Target, a RimJ/RimL family protein N-acetyltransferase from Micrococcales: MTVTLVRLDLAGPDREALVALLSENAWPFHVDPRPTRRQAEEAVDAGAWGDEDHAAYWIDDDAHGRVGVVRLEDLTDPTPLFDLRVAEPFRGRGLGAEILTSLTRLVFETMPAVDRLEGQTREDNLPMLRTFRRAGWVKEAHYRRGWPVEGGEPLASVAYAILRQDWEDGTVTPVPWED

Starting antibody Fv: VH: DVQLQESGPSLVKPSQTLSLTCSVTGDSLTSFVWSWIRKFPGNRLEYMGYVINSEYPRYNPSLKSRISITRDTSKNQYYLDLNSVTTEDTATYYCANDDLDYWGQGTLVTVSA VL: DIVLTQSPATLSVTPGNSVSLSCRASQSVNGFLHWYQQKSHESPRLLIKYATTLESGIPSRFRGRGRGTRFRLSINSVETEDFGMYFCQQDEEEPLTFGGGTKLEIK

Computed backbone of the complex, before any changes:
Amino acid sequence: MTVTLVRLDLAGPDREALVALLSENAWPFHVDPRPTRRQAEEAVDAGAWGDEDHAAYWIDDDAHGRVGVVRLEDLTDPTPLFDLRVAEPFRGRGLGAEILTSLTRLVFETMPAVDRLEGQTREDNLPMLRTFRRAGWVKEAHYRRGWPVEGGEPLASVAYAILRQDWEDGTVTPVPWED
Amino acid sequence: DVQLQESGPSLVKPSQTLSLTCSVTGDSLTSFVWSWIRKFPGNRLEYMGYVINSEYPRYNPSLKSRISITRDTSKNQYYLDLNSVTTEDTATYYCANDDLDYWGQGTLVTVSA
Amino acid sequence: DIVLTQSPATLSVTPGNSVSLSCRASQSVNGFLHWYQQKSHESPRLLIKYATTLESGIPSRFRGRGRGTRFRLSINSVETEDFGMYFCQQDEEEPLTFGGGTKLEIK
């Protein structure tokens, strides 16, 4: 009983399925919280969900079926970033930790040049911050006012990362903030 | 409708391994992260650790290498093993999901010679 | 480890009156502070998550507030079913820790 990450085939029916997922859900902690269908199509066609720098995977859960999508970004960089989107019916269930541990395994087993994987979220996305910690990720940055908010004051962006060596050893190496 | 039930021995001798089972009904183990908590005499609660999958357990450092938390999704159960127990491990043991909003009823385990 | 200090240790109240319970953290836990009720011979029950969010099924007479190091749980017009232990819990930093509890008892 596991989460399975399935590579999207954007030349086939996955293009329409992805466009539907992106445009039919609200994403309250993303820069574009309510993409239109046209905006989602434009992003997909521009390679934002699949090219030499991006890879996307369906998130299939044995118990609930297809619950969302995760995208890796900056694949040509030693530190890829990820973007996780769980569809509205499946939020608040604790799936995020299982998804992150599966993603971490995928990256470290299939991308030997990658030594760390990073994610960023808005400082008020408390469930996601907790998900990072549960999955063994460590807080590395607090970017004051780094996240624009429509109709409000900018919030901080917070960065968490997991290291290959910690993943291999089953350890959590802290950041030396006071050094 | 998620329900948790602890099972295992109520008495364990010092130096032995305390082994408990949590049986989950009403949902799949993959729907949540699963944890163990204990309550000592005197109402002190201690979070023991959690498991996401067999490769990603996380434990309270106070329990160091004595603790193991594992799961079996085919039985919809997860387990606590606590090695080398002493009388200081006497407590009521609870299983719970990671958000701590679903709890078992608790099982008292006494460590006594 | 983050220490959570709850006060008072015991609070006696006549049903119908309102109360406020305090939880203080040894360092900032931001909004990662949760409140539980535990009655005799029962398991803990989540009341408030993330300092202020009422858990589904919990009566609206319960209210949480606070951020950082100082938190309060308020109960407006205490009912007889509200008597028992109340614990705060933080998950800002591992290991997760609980406060020592406040006993709410009938006056």

The site centres on two helical stretches of the target, one carrying Ala97, Glu98, Thr101 and Arg105, the other Leu126, Arg130, Arg133, Arg134 and Ala135. The target's N-terminus, Asp61, His64 and the loop around Arg93 also contribute. Numbering is sequential along each chain. Every structure and binding effect here comes from computational prediction, and none is measured.

The first mutant combines heavy-chain S28E in CDR-H1 with heavy-chain R58Y in CDR-H2. The starting design cannot be placed reliably on the target, so neither original residue has assignable contacts. The pair comes out behind in the prediction. Its placement is also uncertain, and the two effects cannot be separated.

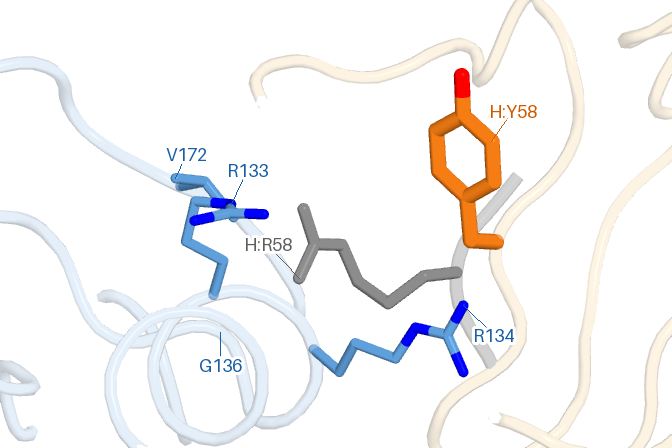
Heavy-chain R58Y, with the old side chain in gray, the new one in orange, and target Arg133, Arg134, Gly136 and Val172 in blue. Dashes in these pictures mark polar contacts in a single prediction; the text goes by what most predictions agree on, which may be fewer bonds.

Light-chain Y50E exchanges a CDR-L2 tyrosine, its partners undefined, for an acid. This mutant is a poorer predicted binder than the start. No dependable binding mode emerges to explain why.

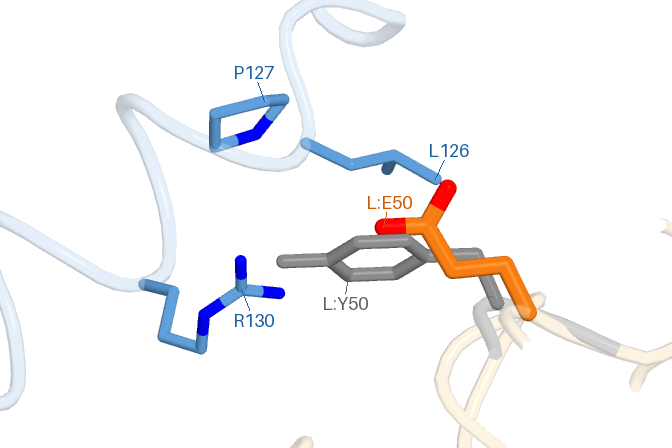
Light-chain Y50E with target Leu126, Pro127 and Arg130.

Heavy-chain V33M replaces a branched CDR-H1 residue, also without defined contacts, with a longer, flexible one. The substitution is predicted to be damaging. The extra length may be hard to accommodate, but the complex is too uncertain to show it.

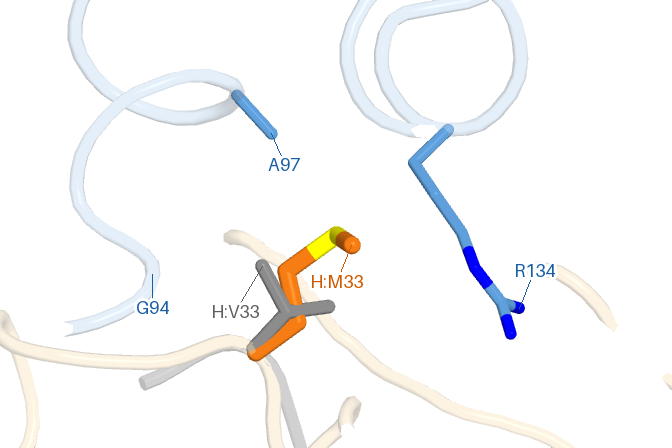
Heavy-chain V33M with target Gly94, Ala97 and Arg134.

Light-chain Y50G removes the CDR-L2 tyrosine's side chain altogether. The mutant is inferior by the score and still lacks a settled orientation. Since glutamate and glycine both lose ground, the tyrosine itself probably contributes something.

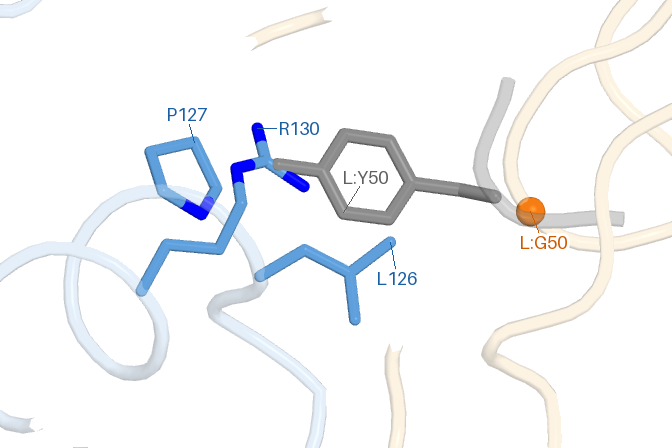
Light-chain Y50G with target Leu126, Pro127 and Arg130.

Heavy-chain S54E puts an acid in CDR-H2, replacing a serine whose contacts are unknown. It is a better predicted binder and becomes the working design. The antibody can now be placed, although the glutamate holds no consistent contact with the target. Its charge may suit the arginine-rich site from a distance, but no direct interaction explains the gain.

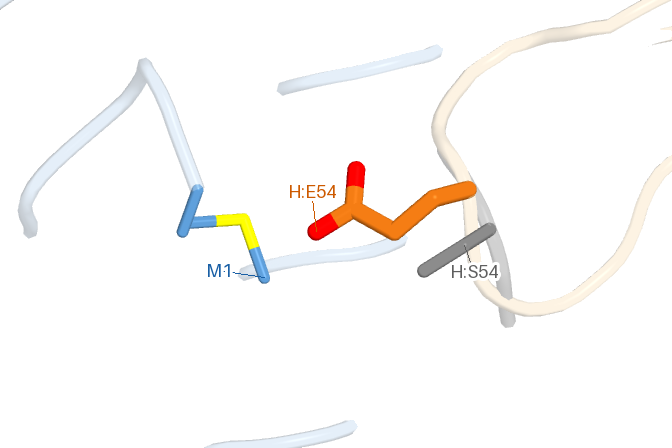
Heavy-chain S54E with target Met1.

Heavy-chain I52P alters a CDR-H2 isoleucine that rests against target Ala97 and Thr101. The prediction puts this mutant far behind the working design, and the defined binding mode disappears. Proline probably gives up useful nonpolar packing, and its constrained backbone may also distort the loop.

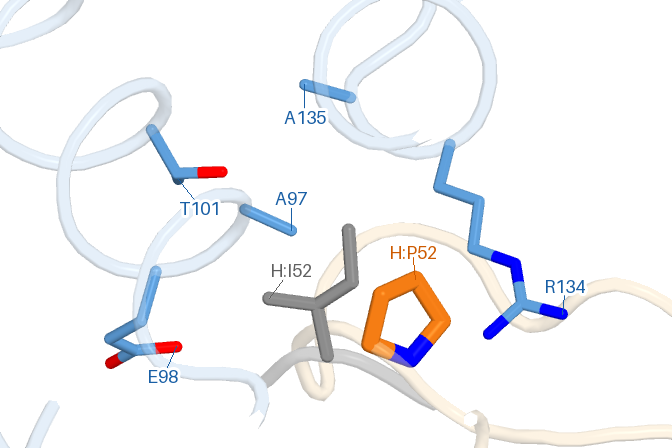
Heavy-chain I52P with target Ala97, Glu98, Thr101, Arg134 and Ala135.

Heavy-chain T30S and D99P come together. In CDR-H1, Thr30 lies against target Thr2 and hydrogen-bonds to target Asp61, while Asp99 in CDR-H3 forms a salt bridge with target Arg130. The combination is predicted to be advantageous, and both substitutions are carried forward. Serine keeps both of the threonine's contacts, whereas proline only grazes the arginine. Heavy-chain Asp98 loses a backbone hydrogen bond to target Arg130, and light-chain Glu92 gains a salt bridge with target Arg133. A stiffer CDR-H3 might help seat the light chain, but neither substitution can be credited alone.

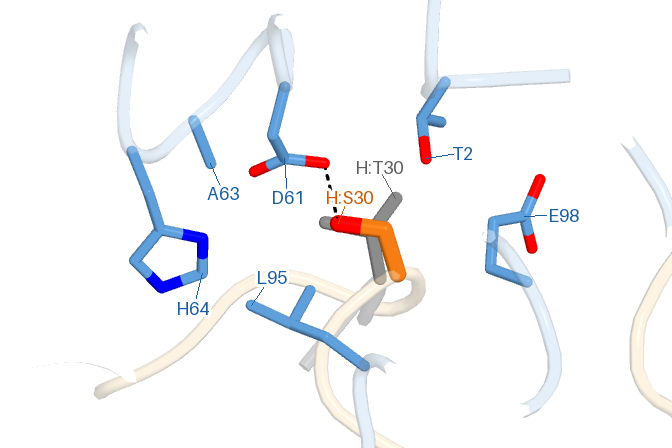
Heavy-chain T30S with target Thr2, Asp61, His64 and Glu98.

The next mutant pairs heavy-chain Y50T with light-chain D91K. The CDR-H2 tyrosine leans on target Arg134 and hydrogen-bonds to its backbone. The CDR-L3 aspartate sits against target Arg130 and forms salt bridges with both arginines. The result is a much poorer predicted binder, with no reliable placement. Lysine beside two arginines is likely to be repelled, and threonine probably cannot reach as tyrosine does. Either or both could be responsible.

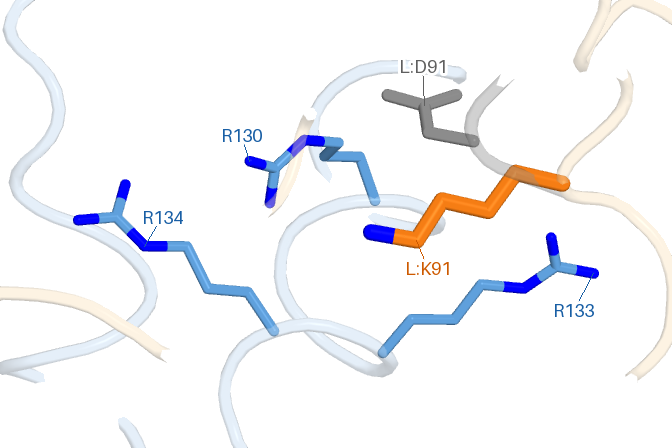
Light-chain D91K with target Arg130, Arg133 and Arg134.

Heavy-chain N53Y enlarges a CDR-H2 asparagine that hydrogen-bonds to target Thr101. By the score, this mutant is far inferior. The ring meets the threonine without the hydrogen bond, and the antibody shifts. Heavy-chain Asp27 loses its hydrogen bond to target His64, and heavy-chain Ser30 leaves target Thr2 and Asp61. The ring seems too bulky to fit without displacing CDR-H1.

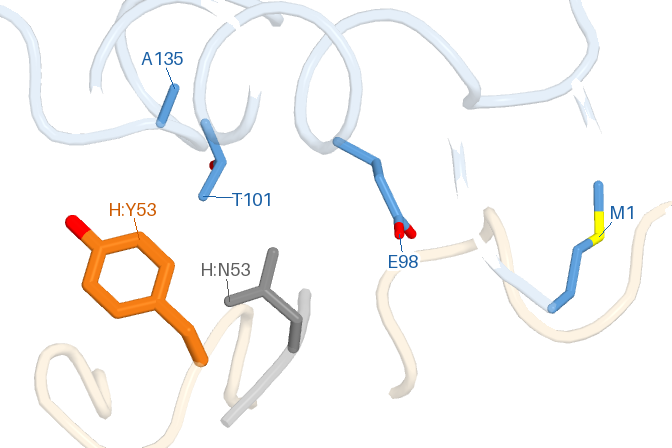
Heavy-chain N53Y with target Met1, Glu98, Thr101 and Ala135.

Light-chain E94Q neutralizes a CDR-L3 glutamate that only brushes target Arg133. It comes out ahead in the prediction and joins the working design. Glutamine makes the same marginal contact, while heavy-chain Ile52 gains packing against target Ala135. An acid without a firm salt bridge may be dispensable here, and the benefit may come from a small adjustment in fit elsewhere.

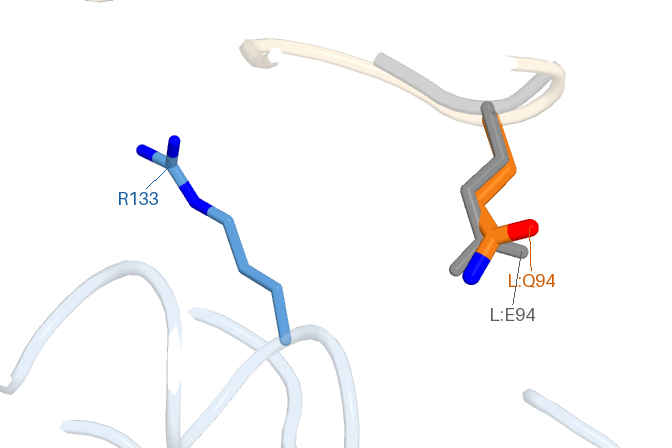
Light-chain E94Q with target Arg133.

Heavy-chain Y56F takes the hydroxyl off a CDR-H2 ring that covers target Thr101 and Ala135. The substitution is predicted to be tolerated, with no clear gain, and is not kept. Phenylalanine retains both contacts and adds target Gly136, suggesting that the hydroxyl matters little.

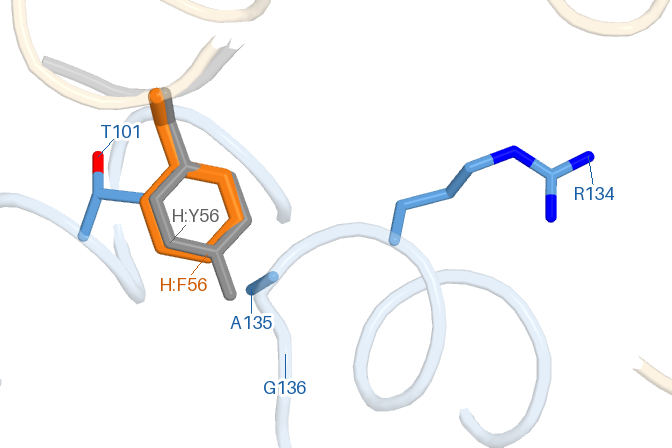
Heavy-chain Y56F with target Thr101, Arg134, Ala135 and Gly136.

Heavy-chain Y56P puts proline in place of the same tyrosine over target Thr101 and Ala135. This is predicted to be severely damaging. Proline makes no lasting target contact, and CDR-H1 loses polar links to target Asp61, His64 and Arg93, though other binder residues gain contacts with target Glu98, Thr101 and Arg133. Given the phenylalanine result, the likely cause is loss of aromatic packing, backbone strain, or both.

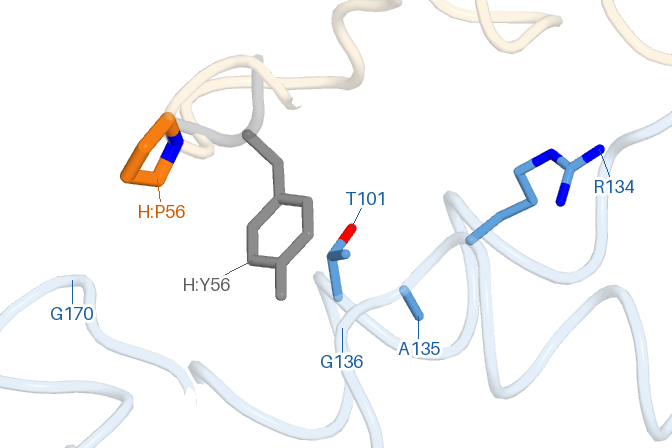
Heavy-chain Y56P with target Thr101, Arg134, Ala135 and Gly136.

Light-chain G31P stiffens CDR-L1 at a glycine with no persistent target partner. The mutant comes out about level in the prediction, so the working design stands. Proline picks up target Leu126 as light-chain Phe32 loses it. Light-chain Asp91 moves its packing from target Arg130 to Arg134, and light-chain Glu92 adds a backbone hydrogen bond with target Arg133. The gains and losses appear to cancel.

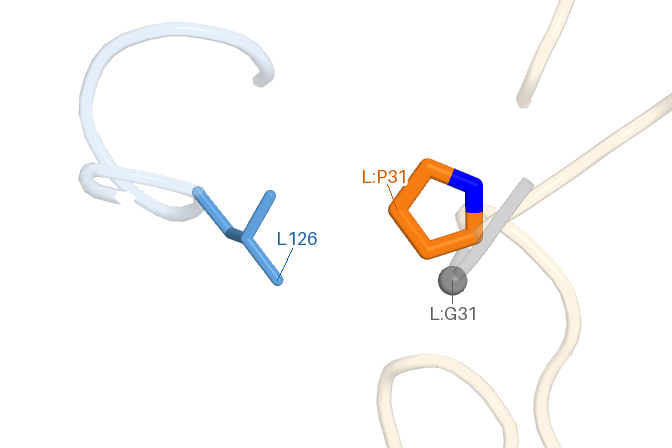
Light-chain G31P with target Leu126.

Heavy-chain V33P is combined with heavy-chain Y56F. The valine scarcely reaches target Ala97, and the tyrosine lies on target Thr101 and Ala135. Predicted binding is essentially unchanged, and neither substitution is kept. Proline sits more closely on Ala97, and phenylalanine preserves the ring's contacts. Heavy-chain Ser31 gains a backbone-to-backbone hydrogen bond with target Leu95, and heavy-chain Phe32 meets target Gly94. Because Y56F alone is neutral, the compact proline seems tolerated too, unlike the longer methionine in the starting design.

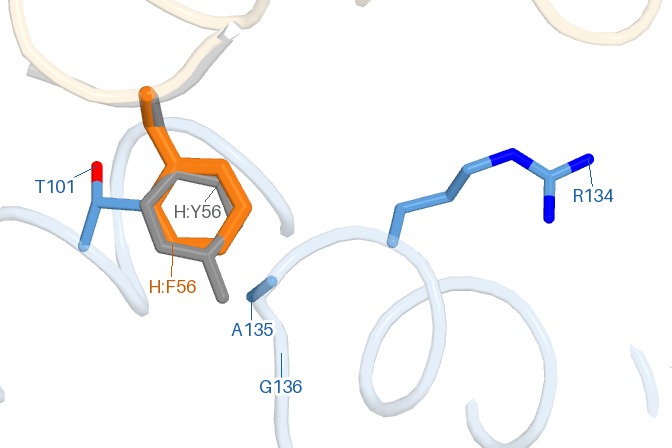
Heavy-chain Y56F with target Thr101, Arg134, Ala135 and Gly136.

Light-chain D91G removes an aspartate that now rests on target Arg130 and forms a salt bridge with target Arg134. The mutant falls behind in the prediction. Glycine only skims target Arg133 and Arg134, and light-chain Phe32 loses target Leu126. Light-chain Glu92 gains a backbone hydrogen bond with target Arg133 and light-chain Leu96 settles against target Arg134, but these apparently cannot replace the charge pair.

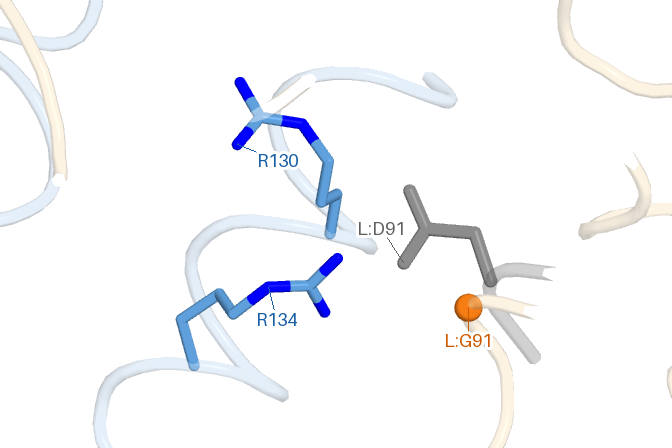
Light-chain D91G with target Arg130 and Arg134.

Heavy-chain R58Y, now on its own, replaces a CDR-H2 arginine that has no stable contact with the target. It is a far poorer predicted binder. Tyrosine finds no steady partner either. Heavy-chain Ser31 loses its hydrogen bond to target His64, and heavy-chain Ile52 and Glu55 lose packing against target Ala135 and Arg105, respectively, while light-chain Phe32 gains target Arg130. The arginine may support the surrounding loops, but direct contacts do not explain the drop.

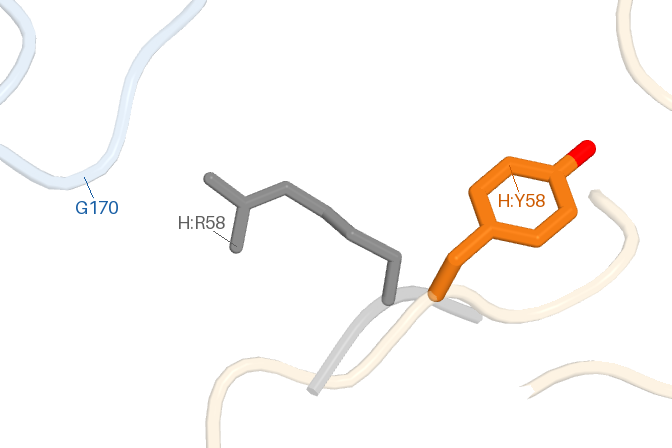
Heavy-chain R58Y with target Gly170.

The best design overall carries heavy-chain T30S, S54E and D99P with light-chain E94Q. It is a far better predicted binder than the start and has a confidently modelled interface, in which heavy-chain Glu54 hydrogen-bonds to the backbone of target Met1.

Final sequence: VH: DVQLQESGPSLVKPSQTLSLTCSVTGDSLSSFVWSWIRKFPGNRLEYMGYVINEEYPRYNPSLKSRISITRDTSKNQYYLDLNSVTTEDTATYYCANDPLDYWGQGTLVTVSA VL: DIVLTQSPATLSVTPGNSVSLSCRASQSVNGFLHWYQQKSHESPRLLIKYATTLESGIPSRFRGRGRGTRFRLSINSVETEDFGMYFCQQDEEQPLTFGGGTKLEIK

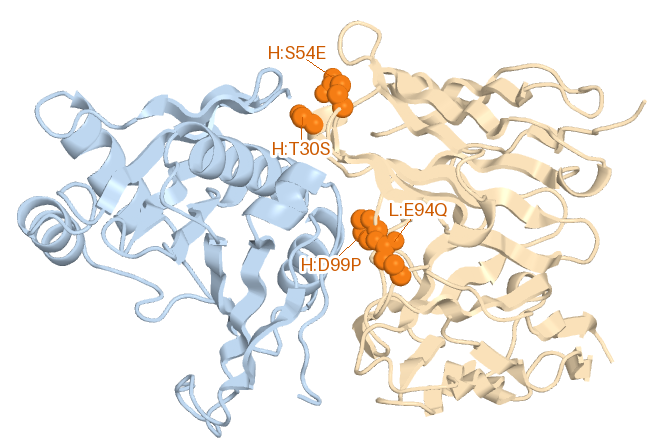
The whole final complex, with the target in pale blue, the binder in pale orange and side chains that differ from the start as orange spheres.

The predictions favor well-placed acids against the target's arginines. Light-chain Asp91 pairs with target Arg134, heavy-chain Asp98 with target Arg130 and Arg134, and light-chain Glu92 with target Arg133. Heavy-chain Asp27 and Glu55 meet target Arg93 and Arg105, respectively. Of these acids, only Asp91 is tested by substitution. Not every nearby position needs charge, since the preferred design has proline at heavy-chain 99 and glutamine at light-chain 94.

Over target Ala97, Thr101 and Ala135, the predictions favor a heavy chain with nonpolar Ile52, small polar Asn53 and an aromatic ring at 56, with glutamate at 54 alongside. A small hydroxyl side chain at heavy-chain 30 serves target Asp61. Heavy-chain Tyr50 covers target Arg134, while light-chain Phe32 and Tyr50 cover the patch around target Leu126. The changes to avoid are proline at heavy-chain 52 or 56, bulk at heavy-chain 33 or 53, loss of light-chain Tyr50 or Asp91, and tyrosine in place of heavy-chain Arg58, even though that residue makes no steady target contact.